A helical minibinder against C. elegans EPAC-1

The surface this binder covers is a patch of helices and adjoining loops on Rap guanine nucleotide exchange factor 1 (epac-1) from Caenorhabditis elegans. Several leucines lie there alongside a run of acidic side chains and a loop bearing an arginine. The binder, 100 residues long, meets the patch mainly with its first, third and fifth helices.

Target sequence: CGYSVMAGKAEKILEYVLETRIDALGDDISELDVFVEDFILTHDAFMPDNTVCNFLKSYYFRTPYRATRDSITDSCTEEVRCKRRVVQFVYVWCSLLRVNFFLNPVTNSFVEELFCHVIDDRKRLGGMEDILTRIGSIR

Starting binder sequence: DPYKLVRKAVQYASEGQHDRALDVLEKALSIDPDDPYVWWLMGFVYRKMGDLEKAAEHFERAVELAPDDELYLKFLARVYEELGRKEEAEKLYERARELE

Backbone model:
Amino acid sequence: CGYSVMAGKAEKILEYVLETRIDALGDDISELDVFVEDFILTHDAFMPDNTVCNFLKSYYFRTPYRATRDSITDSCTEEVRCKRRVVQFVYVWCSLLRVNFFLNPVTNSFVEELFCHVIDDRKRLGGMEDILTRIGSIR
Amino acid sequence: DPYKLVRKAVQYASEGQHDRALDVLEKALSIDPDDPYVWWLMGFVYRKMGDLEKAAEHFERAVELAPDDELYLKFLARVYEELGRKEEAEKLYERARELE
Repeated sequence: CGYSVMAGKAEKILEYVLETRIDALGDDISELDVFVEDFILTHDAFMPDNTVCNFLKSYYFRTPYRATRDSITDSCTEEVRCKRRVVQFVYVWCSLLRVNFFLNPVTNSFVEELFCHVIDDRKRLGGMEDILTRIGSIR
Repeated sequence: DPYKLVRKAVQYASEGQHDRALDVLEKALSIDPDDPYVWWLMGFVYRKMGDLEKAAEHFERAVELAPDDELYLKFLARVYEELGRKEEAEKLYERARELE
């Protein structure tokens, strides 16, 4: 895989994880991805937890432009997909770190914040039910 | 504080300082030798070093201490696959699926 060996900014690596590795898992949470596991367990050396959380928040609120010609429906679908990627990543993160995820005030606070955002977004966006279920199971 | 030791071990592992990570994890085991998460993390470090036999040994201990934990079962199964022990790996994957 050309993407896994490229040197680059930490944010580009995380973006790759979200858009390729997390997406590939889909709803099959029972399968672990070695690249995602390695990132989660080794990122602290090049991307501290607060930097990861800040990027994830920024990514969660993206409104991608790529489908502006096609339709507003395509834009909303991509918006929900970004949110799903973030919640799925956090789910895997929490699953690997266990109690250490929650003892860290940065990641613990981030999960609570993310849950509130999912609740709010469910009021205006369709397709959020699976995301709400996933973030609720972390709490 | 065992949680501080675990965090330091993860930091060393992320920097490629595998021997230092293992030293800190062994210190954590001296405090609580029955912590399956520490055994699992040592297994992870050995796998990163390419020592699949030692990785399996440590993942086996984690599974022994927490036999119904699907994470530990899946990590052991994967290392068994890498060792060519496919029948043993499949049995562990089946156990993990039953826990979902």

Every structure and every change in binding described here is predicted, not measured. Each trial makes an edit to the template, meaning the best design so far.

The first trial is A13→K in helix 1, where the alanine has no steady contact with the target. There is reason to expect that this makes binding much weaker. The binder can no longer be placed reliably, so there are no new contacts to read. Possibly a charge is poorly accommodated so close to target L41.

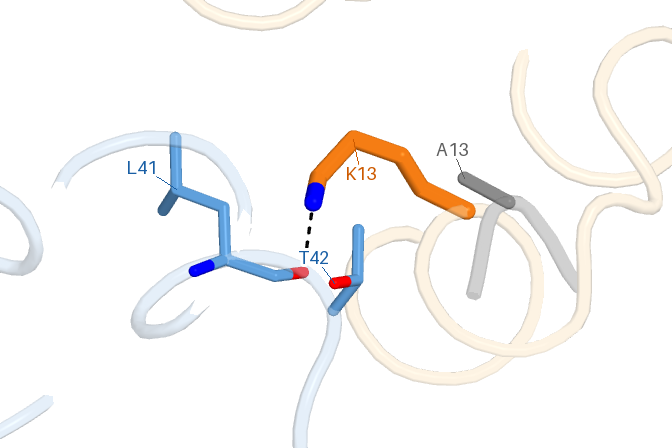
A13→K beside target L41 and T42, with the old side chain in gray, the new one in orange and the target's residues in blue. These views use one predicted model apiece and draw its polar contacts as dashes; some don't hold up in repeat predictions, and the text doesn't count them.

The same alanine then undergoes A13→L. The binder is now predicted to bind the target far more readily. The leucine only grazes target L41 and T42, but binder F44 gains packing against target E37, and binder K48 against target D38. A nonpolar side chain here may help seat the neighboring helix in a way lysine cannot. This design becomes the template.

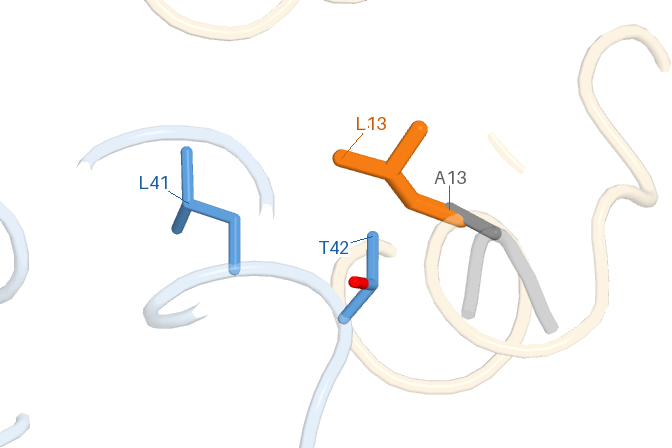
A13→L beside target L41 and T42.

In helix 3, Y37→M replaces a tyrosine that lies against target L96, L97 and R98 and hydrogen bonds to the L96 backbone. The modeling suggests that the edit greatly loosens binding relative to the template. No dependable arrangement of the complex emerges. Methionine has neither the flat ring nor the hydroxyl, and the site probably relies on one or both.

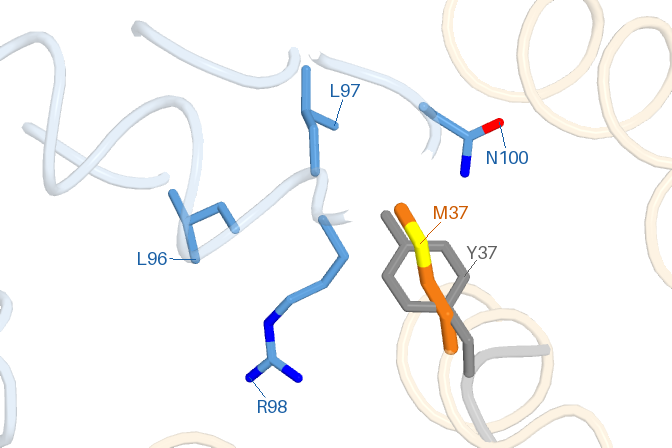
Y37→M with target L96, L97, R98 and N100.

Y72→E, in helix 5, changes a tyrosine that just brushes target R98. After this edit, the binder is expected to show a large loss in affinity, and its position on the target becomes uncertain. Glutamate near arginine looks attractive on paper, and so light a contact does not explain the loss. The ring may instead support the binder's own fold.

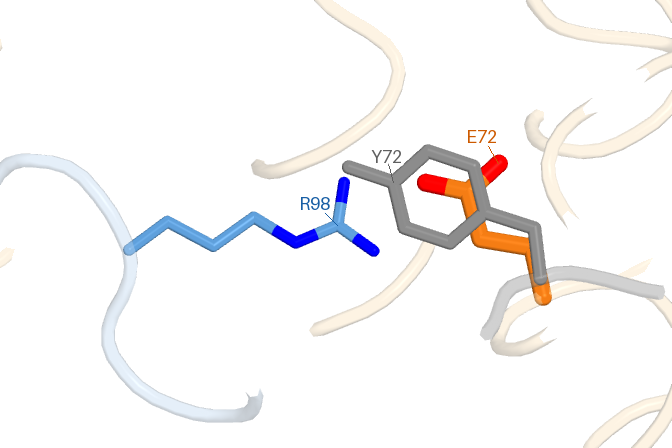
Y72→E near target R98.

Back in helix 1, S14→V replaces a serine resting on target T42. Much weaker binding is to be expected, and the binder finds no convincing placement. Valine branches close to the backbone, so my reading is that it crowds a spot where a small polar side chain fits.

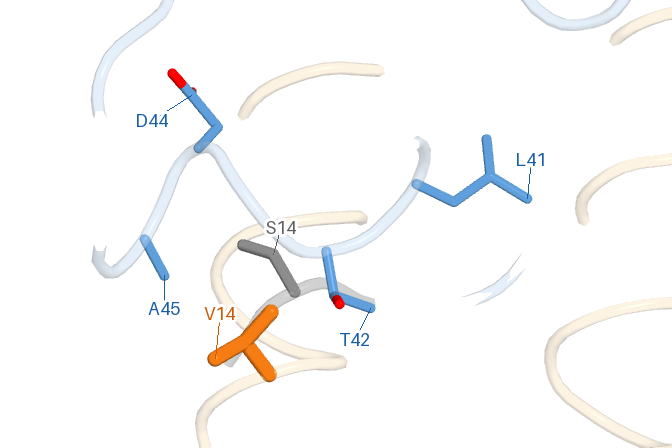
S14→V with target L41, T42, D44 and A45.

F44→Y adds a hydroxyl to a helix 3 ring that sits against target E37 and L41. The binder is predicted to bind about as before. The tyrosine keeps the L41 contact and hydrogen bonds to target D38, but it leaves E37, and binder K48 loses its packing against D38. The gain and losses plausibly cancel, and the template keeps phenylalanine.

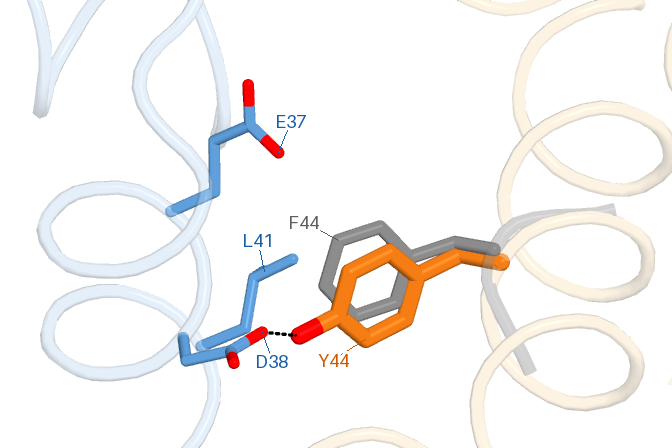
F44→Y with target E37, D38 and L41.

L71→D puts an acid in helix 5, where the template's leucine leans on target R98. The modeling points to far looser binding, with no trustworthy geometry for the complex. Despite the nearby arginine, a short carboxylate probably pays heavily for shedding water here, while giving up the leucine's nonpolar surface.

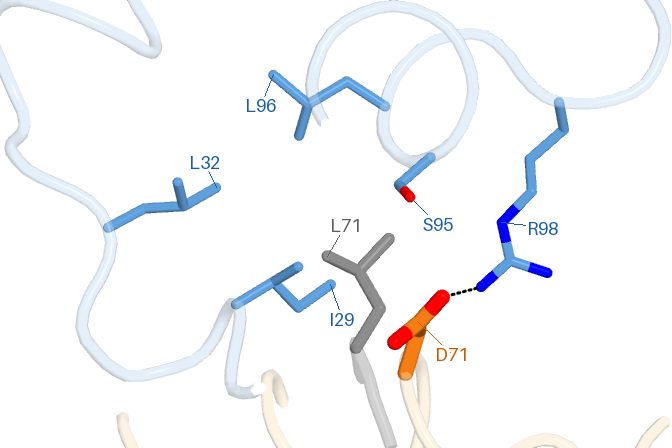
L71→D with target I29, L32, S95, L96 and R98.

F44→W enlarges the ring that contacts target E37 and L41. With this edit, the binder shows a computed gain in affinity over the template. Tryptophan retains both contacts and adds a hydrogen bond to E37, although packing is lost between binder K48 and target D38 and between binder L71 and target R98. Unlike tyrosine, the indole seems able to donate a hydrogen bond while still covering both of its original neighbors. The edit is carried forward.

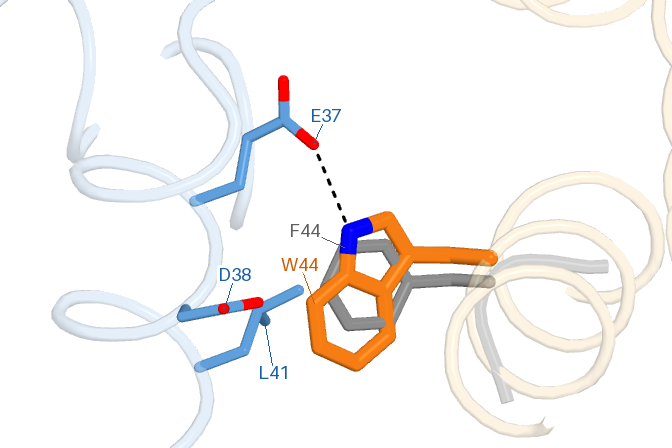
F44→W with target E37, D38 and L41.

V10→I adds one carbon to a helix 1 side chain that only just reaches target L41. There is reason to expect stronger binding from it. The isoleucine now packs properly against L41, most likely filling a small gap while keeping valine's branched shape. It joins L13 and W44 in the template.

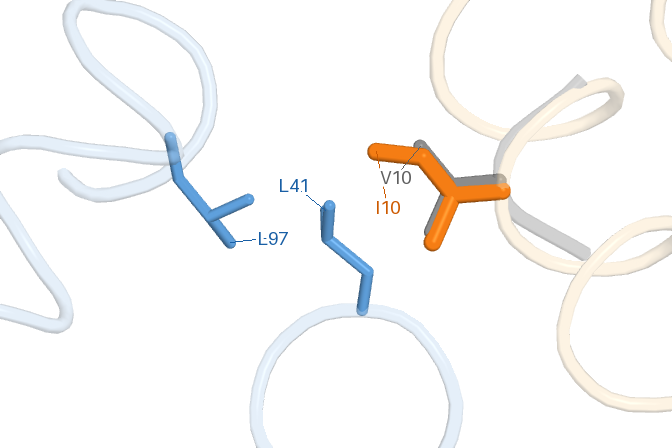
V10→I with target L41 and L97.

K74→V shortens a helix 5 lysine that lies along target S30 and L32 and hydrogen bonds to both the backbone and side chain of S30. The binder is now predicted to bind far less readily. Valine touches target I29 and S30, but its side chain cannot make those bonds. Binder W44 also loses its hold on target E37, and binder E70 comes close to the like charge of target D28. The lysine's reach and polar tip apparently help keep the binder aligned on this loop.

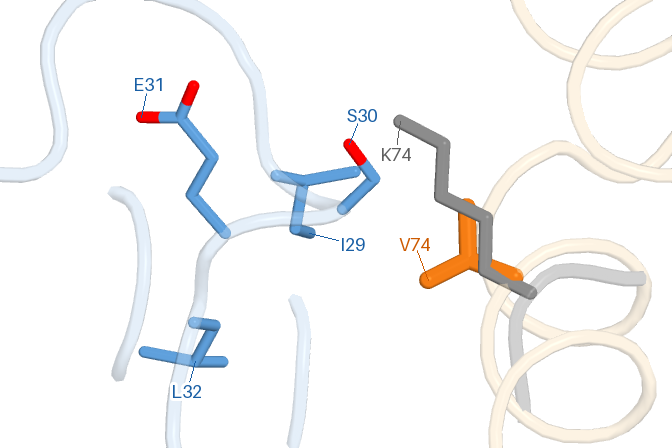
K74→V with target I29, S30, E31 and L32.

V6→M lengthens a helix 1 residue in glancing contact with target N100. The modeled complex suggests slightly looser binding than the template's. Methionine makes no more of N100 than valine does. Among several shifts elsewhere, binder Y72 gains a hydrogen bond to target R98, binder K74 loses its bond to the target S30 backbone, and binder E70 nears the acidic target E31. The small net cost may come from these rearrangements.

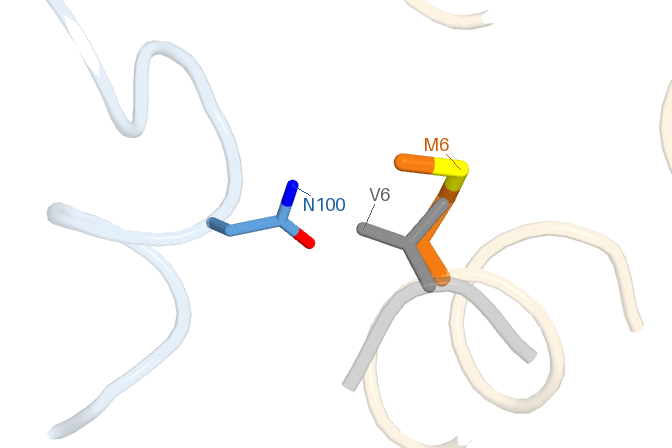
V6→M near target N100.

V6→W puts a bulky ring in place of that same valine beside target N100. Here the binder is expected to lose affinity relative to the template. Tryptophan does settle against target L97 and N100, and new polar contacts appear elsewhere, but binder Y37 stops packing against target L96 and binder W44 parts from target E37. The added bulk seems to buy new contacts at the expense of more valuable ones.

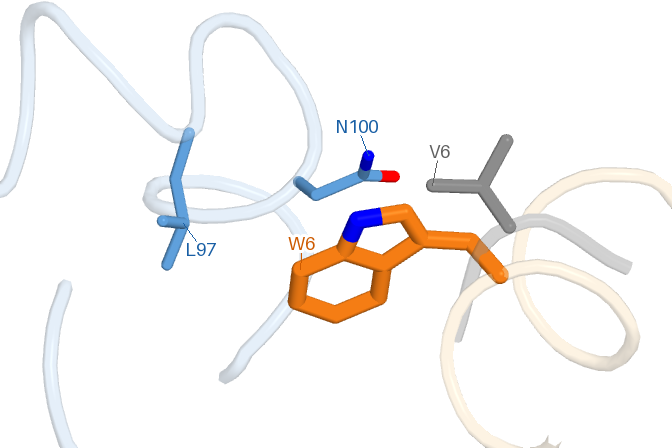
V6→W with target L97 and N100.

At the binder's C-terminus, E100→L removes a glutamate that hydrogen bonds to target S30 while sitting near the negative charge of target D28. The expectation is that binding becomes neither stronger nor weaker. Leucine makes no lasting contact, so relief from repulsion may offset the lost bond. The template is unchanged.

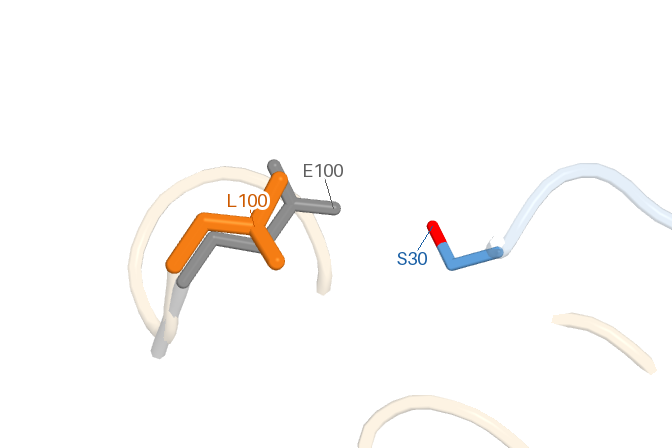
E100→L near target S30.

V6→G strips away the side chain that skims target N100. The binder is predicted to bind much less readily. Glycine has no steady contact, and despite some gains elsewhere, binder Y37 again loses its packing against target L96 and binder W44 its contacts with target E37. Glycine probably destabilizes helix 1. Taken with methionine and tryptophan, this suggests that the position suits a compact nonpolar side chain.

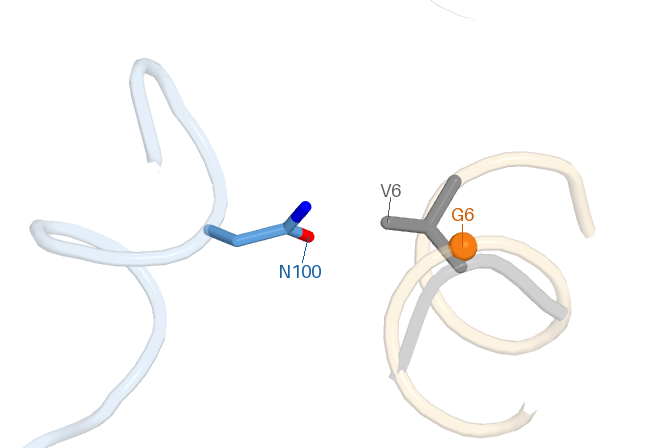
V6→G near target N100.

The best design of the series carries V10→I, A13→L and F44→W. It is predicted to bind far better than the starting design, and its interface is modeled with confidence.

Final binder sequence: DPYKLVRKAIQYLSEGQHDRALDVLEKALSIDPDDPYVWWLMGWVYRKMGDLEKAAEHFERAVELAPDDELYLKFLARVYEELGRKEEAEKLYERARELE

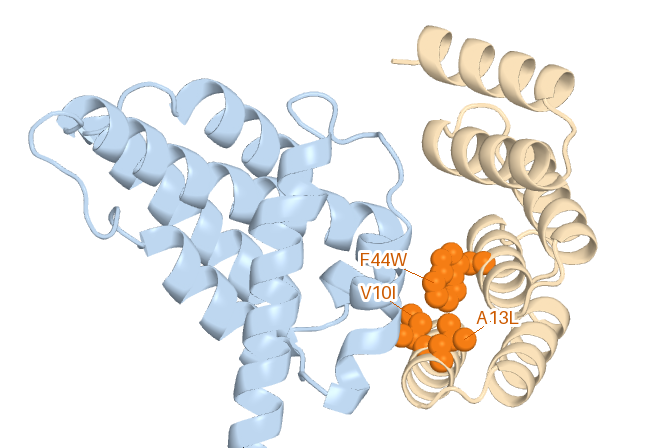
The whole final complex, with the target in pale blue, the binder in pale orange and the side chains that differ from the start as orange spheres.

The predictions favor a binder that covers the target's leucines with nonpolar side chains and makes polar contacts around them. Target L41 takes binder I10 and W44, with a leucine close by at binder position 13. Target L96 takes the rings of binder Y37, W40 and F75, with Y37 also bonding to its backbone. Target E37 accepts a hydrogen bond from binder W44, and target S30 is better served by lysine than valine at binder position 74. Binder K48, R78 and D69 form salt bridges with target D38, E37 and R98 respectively, though no trial tests them directly.

On the binder, the predictions argue against lysine at 13, replacing the small serine at 14 with valine, giving up the tyrosine at 37, and placing acids at 71 or 72 merely because a target arginine is near. Position 6 does best with valine among the residues tried, while position 100 tolerates leucine. Extra bulk is favored where it improves the fit around target L41 and leaves the central aromatic contacts intact.